Q: The target is the uncharacterized 21.1 kDa protein from the mobD-ri intergenic region of Enterobacteria phage T4.

Its sequence: MMSEAKRLVLEVSPLFGELAIEKVNNMYRLTQEDDMLYFTPSEIVRLTQIEYAYTDKIVSINDEHKIHFYSSCPGFNIKSESMCLSINNWDNFITNIKYFYDSTKRKHNLKWFKKCNAIITNSCNQNDETILNVSKCYEEGDVVSIRQIDDFRSHIITLKKEEAIALKTYLDSVIPTMISK

The starting minibinder, 94 residues long: GSYEKIEETIESVLNYMVKEQGVDPAIADFYLDELMNLIKDESEEILKAIKEAIKKAAEKIISIYEKFKASGNVPITIYDVQLYLAKVIFKKLP

Folding the sequences together gives this model.
């Protein structure tokens, strides 16, 4: 019996359409328009452990799925036979995949997942979302991620605890002096 | 042949982005070389299929630029174009 279908939209583009990840039974499915690739849980974990390469190279996740990195582009392709996904930013993709994978492991804590996210509308660009969340890196400790999503990509800044404290300290000092306009 | 036609079509899109969108010509030249290197050893049969797919891709890219031109905010970058053209090629390779 299928427990709960979870789907996260990763990117939206007029060129590529909607890139999304969802859990289907015991597999993870990445879809982009008519293209789809299936990954086991262990393959998703391995995908999140691959370091970004700044040179042109191909990295195999398994016998079937290959990642094509480019030296002058923050994006990459994942190819498998006649299927191919285009993903515009490695760091954003991996952060979202980790977040989605972690969320699917916590059967009873969807409420916690929502509590760890804040959506802030950027009033200077009302089509943007800013997501502030805390995520746990399994090997490196907790981080605060600030993600801005606009029409065609997302940008992310990841802060360790001391960096988040520094940001908080600065904001606490500045906010009382700000004037609303 | 098909190889040269593919090159002309890709170059036309990249030159449009250099002229109209302020893309660094060196990046455009590098991307042209990267994309053409993906197909340098392919048969004419494969190149014919790629040629038709690249022609359609170029039309789609230009259509997006035309659609959003008046707004002044075109929602695709040279990086998106490179990734999309590479995807179109990869889907035709054996």
């Amino acid at each position: 019996m299928m427990s709960e279908a979870k789907r996260l939209v990763l990117e939206v583009s007029p060129l590529f359409g909607e890139l999304a990840i969802e859990k289907v039974n015991n597999m993870y499915r990445l879809t982009q328009e008519d293209d789809m690739l299936y990954f086991t849980p262990s393959e998703i974990v391995r995908l999140t452990q691959i370091e970004y390469a700044y040179t042109d190279k191909i990295v195999s996740i398994n016998d079937e799925h290959k990642i094509h990195f480019y030296s002058s582009c923050p994006g990459f392709n994942i190819k498998s036979e006649s299927m191919c996904l285009s993903i515009n930013n490695w760091d954003n993709f991996i952060t979202n995949i980790k977040y989605f994978y972690d969320s699917t492991k916590r059967k009873h804590n969807l409420k916690w997942f929502k509590k760890c996210n804040a959506i802030i509308t950027n009033s200077c660009n009302q089509n943007d979302e800013t997501i502030l969340n805390v995520s746990k890196c399994y090997e490196e400790g907790d981080v605060v991620s600030i993600r801005q999503i606009d029409d065609f990509r997302s940008h992310i800044i990841t802060l360790k605890k001391e960096e988040a404290i520094a940001l908080k300290t600065y904001l606490d000092s500045v906010i009382p002096t700000m004037i609303s306009k | 042949g098909s190889y040269e036609k593919i090159e002309e079509t890709i170059e036309s899109v990249l030159n449009y982005m250099v002229k109209e969108q302020g893309v660094d010509p060196a990046i455009a030249d590098f991307y042209l070389d990267e994309l053409m290197n993906l197909i340098k050893d392919e048969s004419e049969e494969i190149l014919k299929a790629i040629k038709e797919a690249i022609k359609k891709a170029a039309e789609k890219i230009i259509s997006i630029y035309e659609k959003f031109k008046a707004s002044g905010n075109v929602p695709i970058t040279i990086y998106d174009v490179q990734l999309y053209l590479a995807k179109v090629i990869f889907k035709k390779l054996p």

Where does the binder sit?

A: It covers target loops around Pro14 to Phe16 and Tyr70 to Gly75, plus strand residues including Gln32, Asp35 and Cys84. All structures and outcomes here are computed predictions, not laboratory measurements.

Q: With that design as the baseline, what does N73L+P75T do?

A: Computed binding is essentially unchanged, so the baseline stays. Both substitutions lie in a binder loop. Position 73 has no lasting target contact either way, while Thr75 only grazes target Pro14, where Pro75 rests.

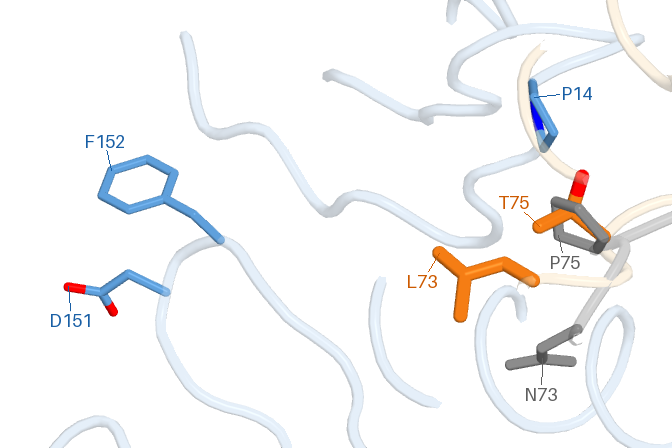
P75T and N73L near target Pro14, Asp151 and Phe152, with old side chains gray, new ones orange and target residues blue. Here and below, any dashes link polar atoms that lie close in one sampled model; the description keeps to bonds found in a majority of the models.

Q: What about K60R, in helix 3?

A: No real change in affinity is expected, and it is not kept. Arginine preserves the positive charge, the salt bridge to target Glu33 and the hydrogen bond to target Leu15's backbone. It gains a bond to target Pro14's backbone but loses packing against Leu15.

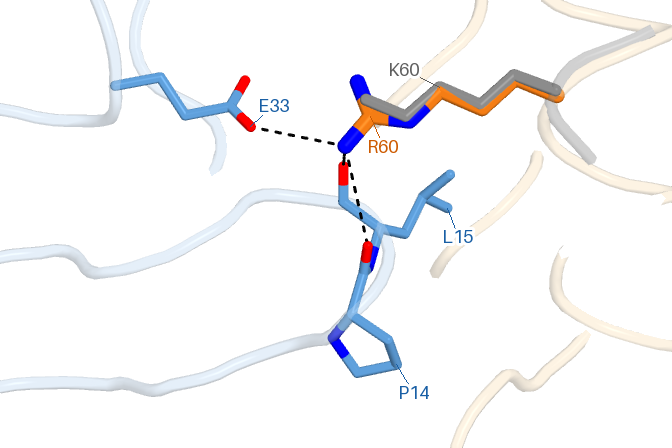
K60R beside target Pro14, Leu15 and Glu33.

Q: And K60I+Y84W+K87V?

A: This is predicted to destabilize the complex severely. The binder cannot be placed reliably, so its new contacts are unknown. Removing the lysines that pair with target Glu33 and Asp35 may contribute, as may enlarging binder Tyr84.

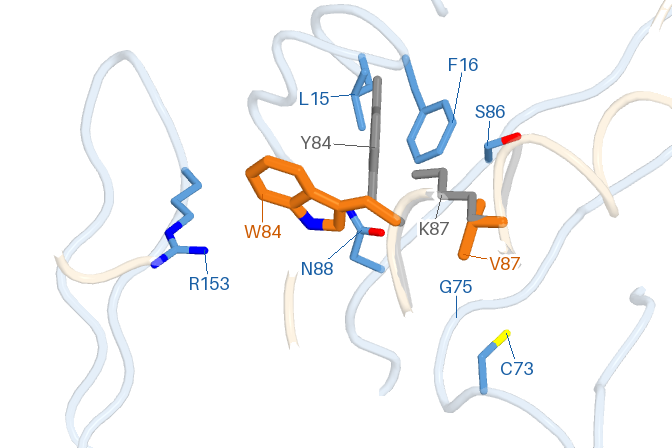
K87V and Y84W near target Leu15, Phe16 and Ser86, with the old binder overlaid on the new pose.

Q: How does I64F+L83Y+Y84D fare?

A: It gives a large predicted loss, again without a trustworthy pose. Together, the original residues cover target Pro14, Leu15 and Phe16. Extra bulk or a charge could disrupt that nonpolar packing, but their effects cannot be separated.

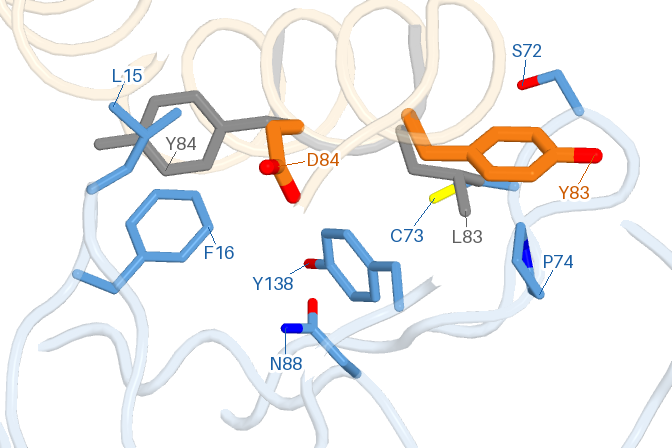
L83Y and Y84D near target Leu15, Phe16 and Cys73, with the old binder overlaid on the new pose.

Q: What happens with F30R+E34T, in helix 2?

A: The modelled interface improves, and this design becomes the baseline. Arg30 lies against target Ser72, as Phe30 does, and adds a hydrogen bond to it. Glu34 sits near target Asp56, another negative charge, whereas neutral Thr34 meets target Tyr70. The new contacts and reduced repulsion may both help.

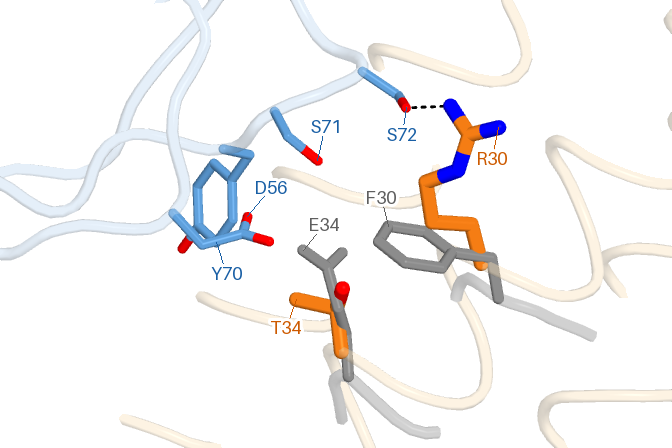
F30R and E34T with target Asp56, Tyr70, Ser71 and Ser72.

Q: From there, what does L83M+A86L do in helix 4?

A: Computed binding goes down sharply. Met83 retains target Phe16, Gly75 and Phe76 but lacks leucine's contacts with Tyr70, Cys73, Asn77 and Asn88. Leu86 presses on target Tyr70, which Ala86 hardly reaches. Changing these neighbours together may upset the fit of the helix.

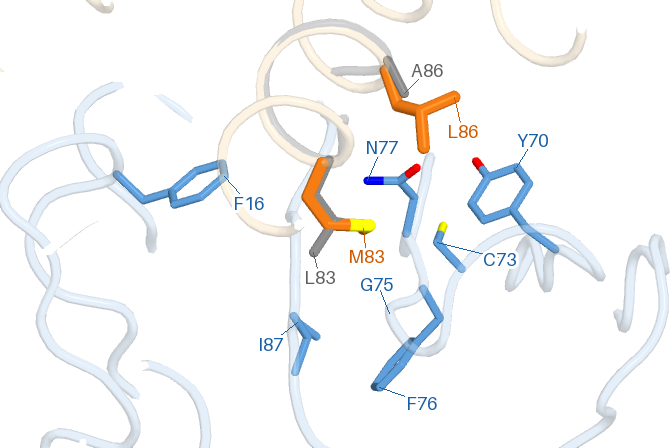
L83M and A86L near target Phe16, Tyr70 and Phe76, with the old binder overlaid on the new pose.

Q: How about K60Y+V81W?

A: The pair is expected to reduce affinity. Tyr60 loses lysine's packing and hydrogen bond with target Leu15, while position 81 in helix 4 only brushes that leucine with either side chain. The lost contacts suggest position 60 as a cause, though it is not isolated.

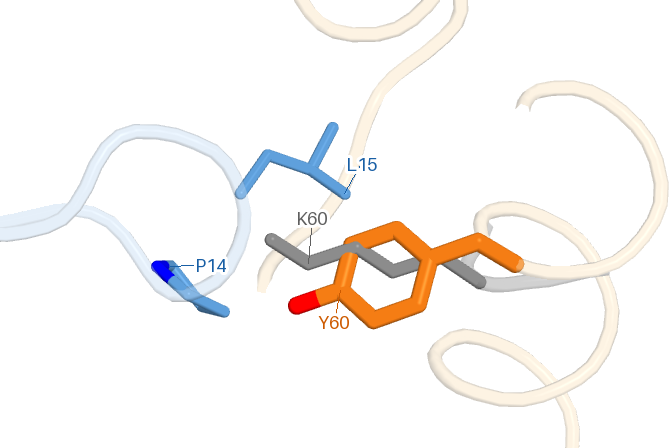
K60Y beside target Pro14 and Leu15.

Q: And Y31L+D80F+K87A?

A: The modelled interface deteriorates greatly. In helix 4, Ala87 still touches target Cys84 but cannot make lysine's salt bridge to Asp35 or its hydrogen bonds to Gln32 and the Cys84 backbone. Binder Leu31 also loses tyrosine's bond to target Ser72. Phe80 adds packing against target Asn88, apparently without compensating for those polar losses.

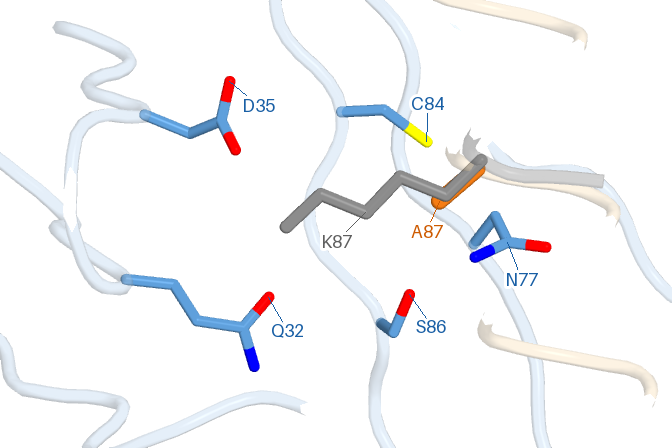
K87A with target Gln32, Asp35 and Cys84.

Q: What does Y84I do alone?

A: It brings a predicted loss. Both side chains reach target Leu15 and Phe16 from helix 4, so their partners do not explain it. Perhaps a flat ring covers this patch better than a branched chain. Binder Ile61 also loses touch with target Leu15.

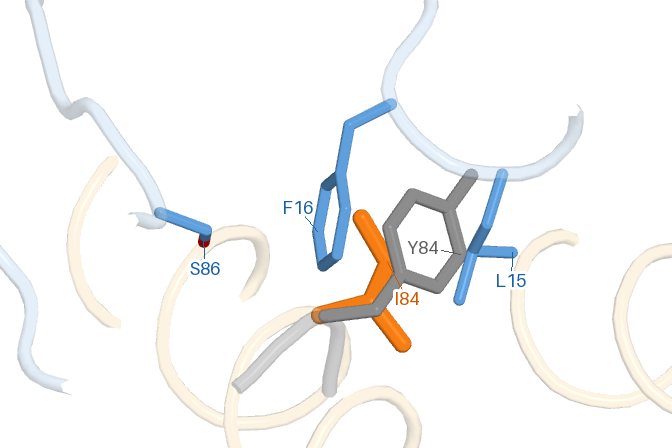
Y84I beside target Leu15, Phe16 and Ser86.

Q: And L83W?

A: Affinity is expected to fall steeply. Tryptophan occupies much the same pocket, but leucine's backbone hydrogen bonds to target Asn77 and Ser86 disappear, as do binder Tyr31's contacts with target Ser72. The large ring probably keeps the binder from seating closely.

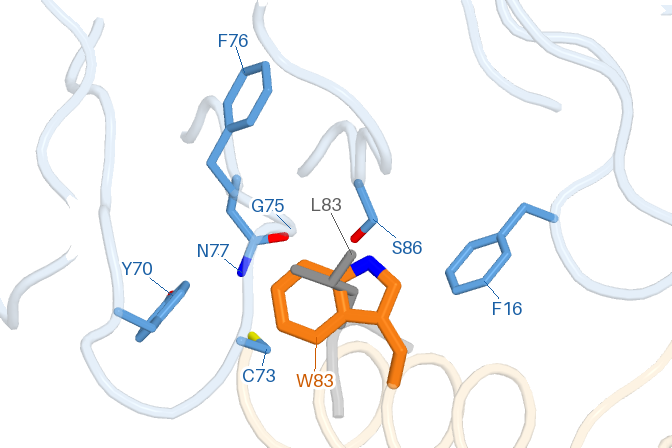
L83W among target Phe16, Tyr70, Phe76, Asn77 and Ser86.

Q: What comes of I64V+Y79F+D80E?

A: Computed binding holds level, so the baseline still carries only F30R+E34T. These conservative substitutions preserve their packing: Val64 against target Pro14 and Leu15, Phe79 against target Cys73 and Pro74, and Glu80 against target Phe16. Glu80 adds a hydrogen bond to target Asn88, with no net benefit to the design.

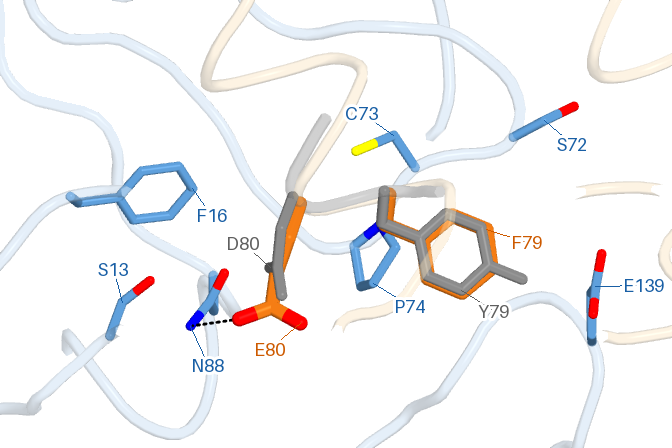
Y79F and D80E with target Phe16, Cys73, Pro74, Asn88 and Glu139.

Q: How does Y31M+K60R+F68E compare?

A: It is predicted to stabilize the complex and becomes the baseline. Arg60 forms a salt bridge to target Glu33, which Lys60 lacks in the preceding baseline. Glu68, also in helix 3, newly reaches target Pro14, while Met31 largely withdraws from target Ser72. K60R alone is neutral in the starting design, so the source of the gain is unclear.

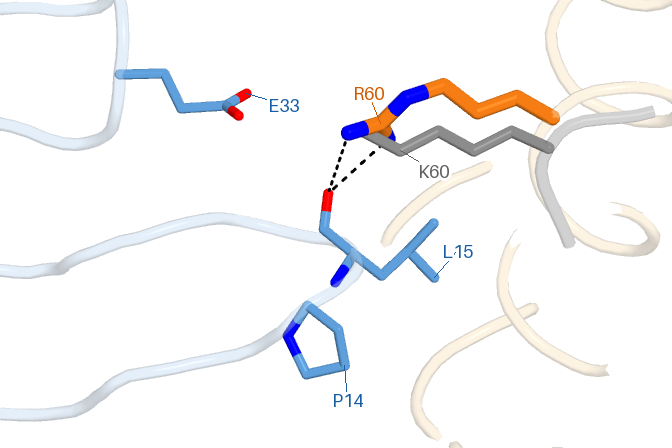
K60R with target Pro14, Leu15 and Glu33.

Q: What about I76V, in the binder loop?

A: The modelled interface is about as good, and the baseline stands. The shorter valine keeps target Leu15 but loses Pro14. New contacts from its loop neighbours to target Glu129 and Ile131 may compensate.

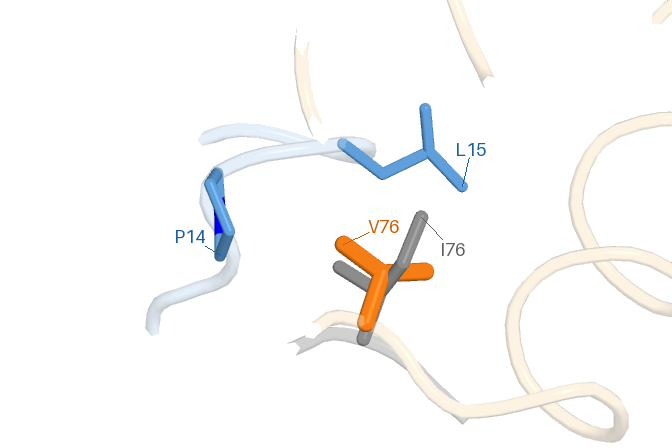
I76V near target Pro14 and Leu15, with the old binder overlaid on the new pose.

Q: And L83M by itself?

A: Predicted affinity hardly moves, and Leu83 stays. Methionine keeps target Tyr70, Cys73, Gly75, Phe76 and the backbone bond to Ser86, though it loses Phe16, Asn77 and Asn88. The large loss with L83M+A86L may therefore reflect Leu86, the combination or the different baseline.

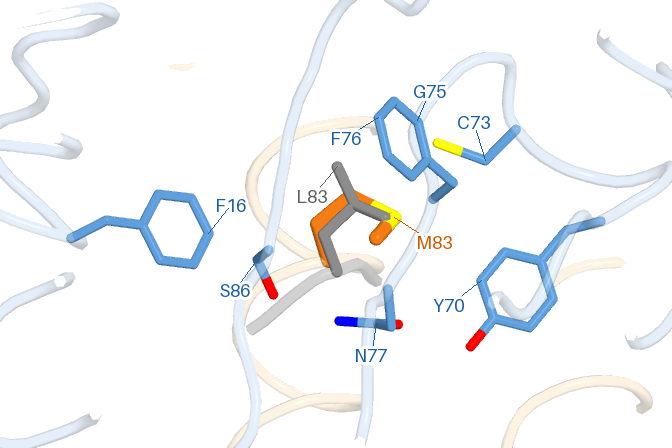
L83M among target Phe16, Tyr70, Cys73, Phe76 and Ser86.

Q: What does A86Y do?

A: There is no clear predicted gain or loss, so it is not adopted. Unlike alanine, Tyr86 lies against target Tyr70 and Cys73 and hydrogen-bonds to Ser72. Losses elsewhere, including binder Thr34's contact with target Tyr70, may cancel the benefit. Bulk alone seems tolerable here.

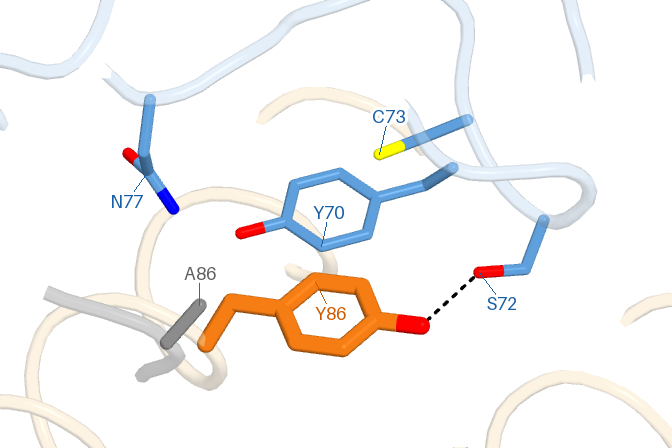
A86Y beside target Tyr70, Ser72, Cys73 and Asn77.

Q: And P75T on its own?

A: Computed binding goes up slightly, and the substitution is kept. Thr75 skims target Pro14, whereas Pro75 has no persistent contact in this baseline, and binder Glu68 loses its contact with Pro14. That does little to explain the small gain, which the earlier N73L+P75T design does not show.

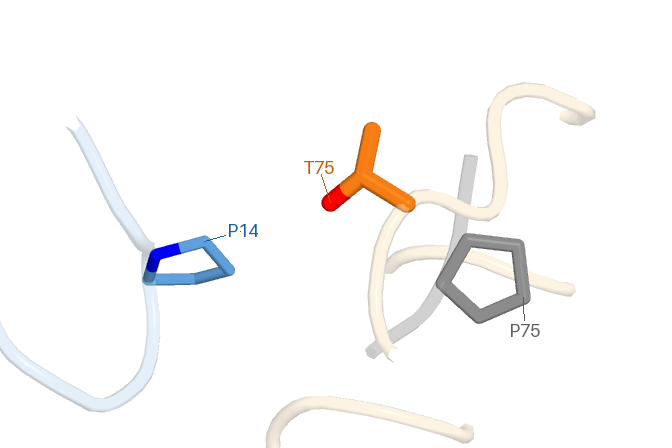
P75T beside target Pro14.

Q: Which design is best overall?

A: The one carrying F30R+Y31M+E34T+K60R+F68E+P75T. It shows a large predicted gain over the start, with a confidently modelled interface.

Its sequence: GSYEKIEETIESVLNYMVKEQGVDPAIADRMLDTLMNLIKDESEEILKAIKEAIKKAAERIISIYEKEKASGNVTITIYDVQLYLAKVIFKKLP

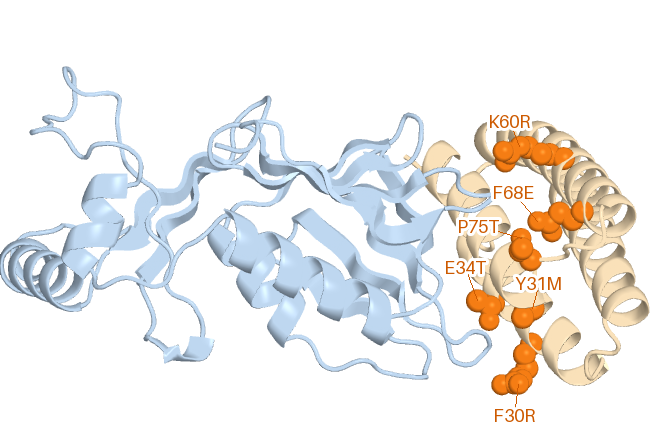
The whole final complex, with the target pale blue, the binder pale orange and side chains that differ from the start as orange spheres.

Q: What does this target want from a binder?

A: The predictions favor a closely fitted helix 4. That means leucine at 83, with methionine sometimes tolerated, and tyrosine at 84 over target Leu15 and Phe16. Lys87 and Lys91 pair with target Asp35, while aromatic residues at 79 and 90 extend the packing, although positions 90 and 91 are never varied.

Around that helix, they favor aliphatic residues at 61, 64 and 76 against target Leu15, and arginine or lysine at 60 near target Glu33. Arg30 together with neutral Thr34 suits the target loop around Ser72.

They disfavor tryptophan at 83, isoleucine at 84, and combinations that remove the positive side chains at 60 or 87. An acidic residue facing target Asp56 is probably also best avoided.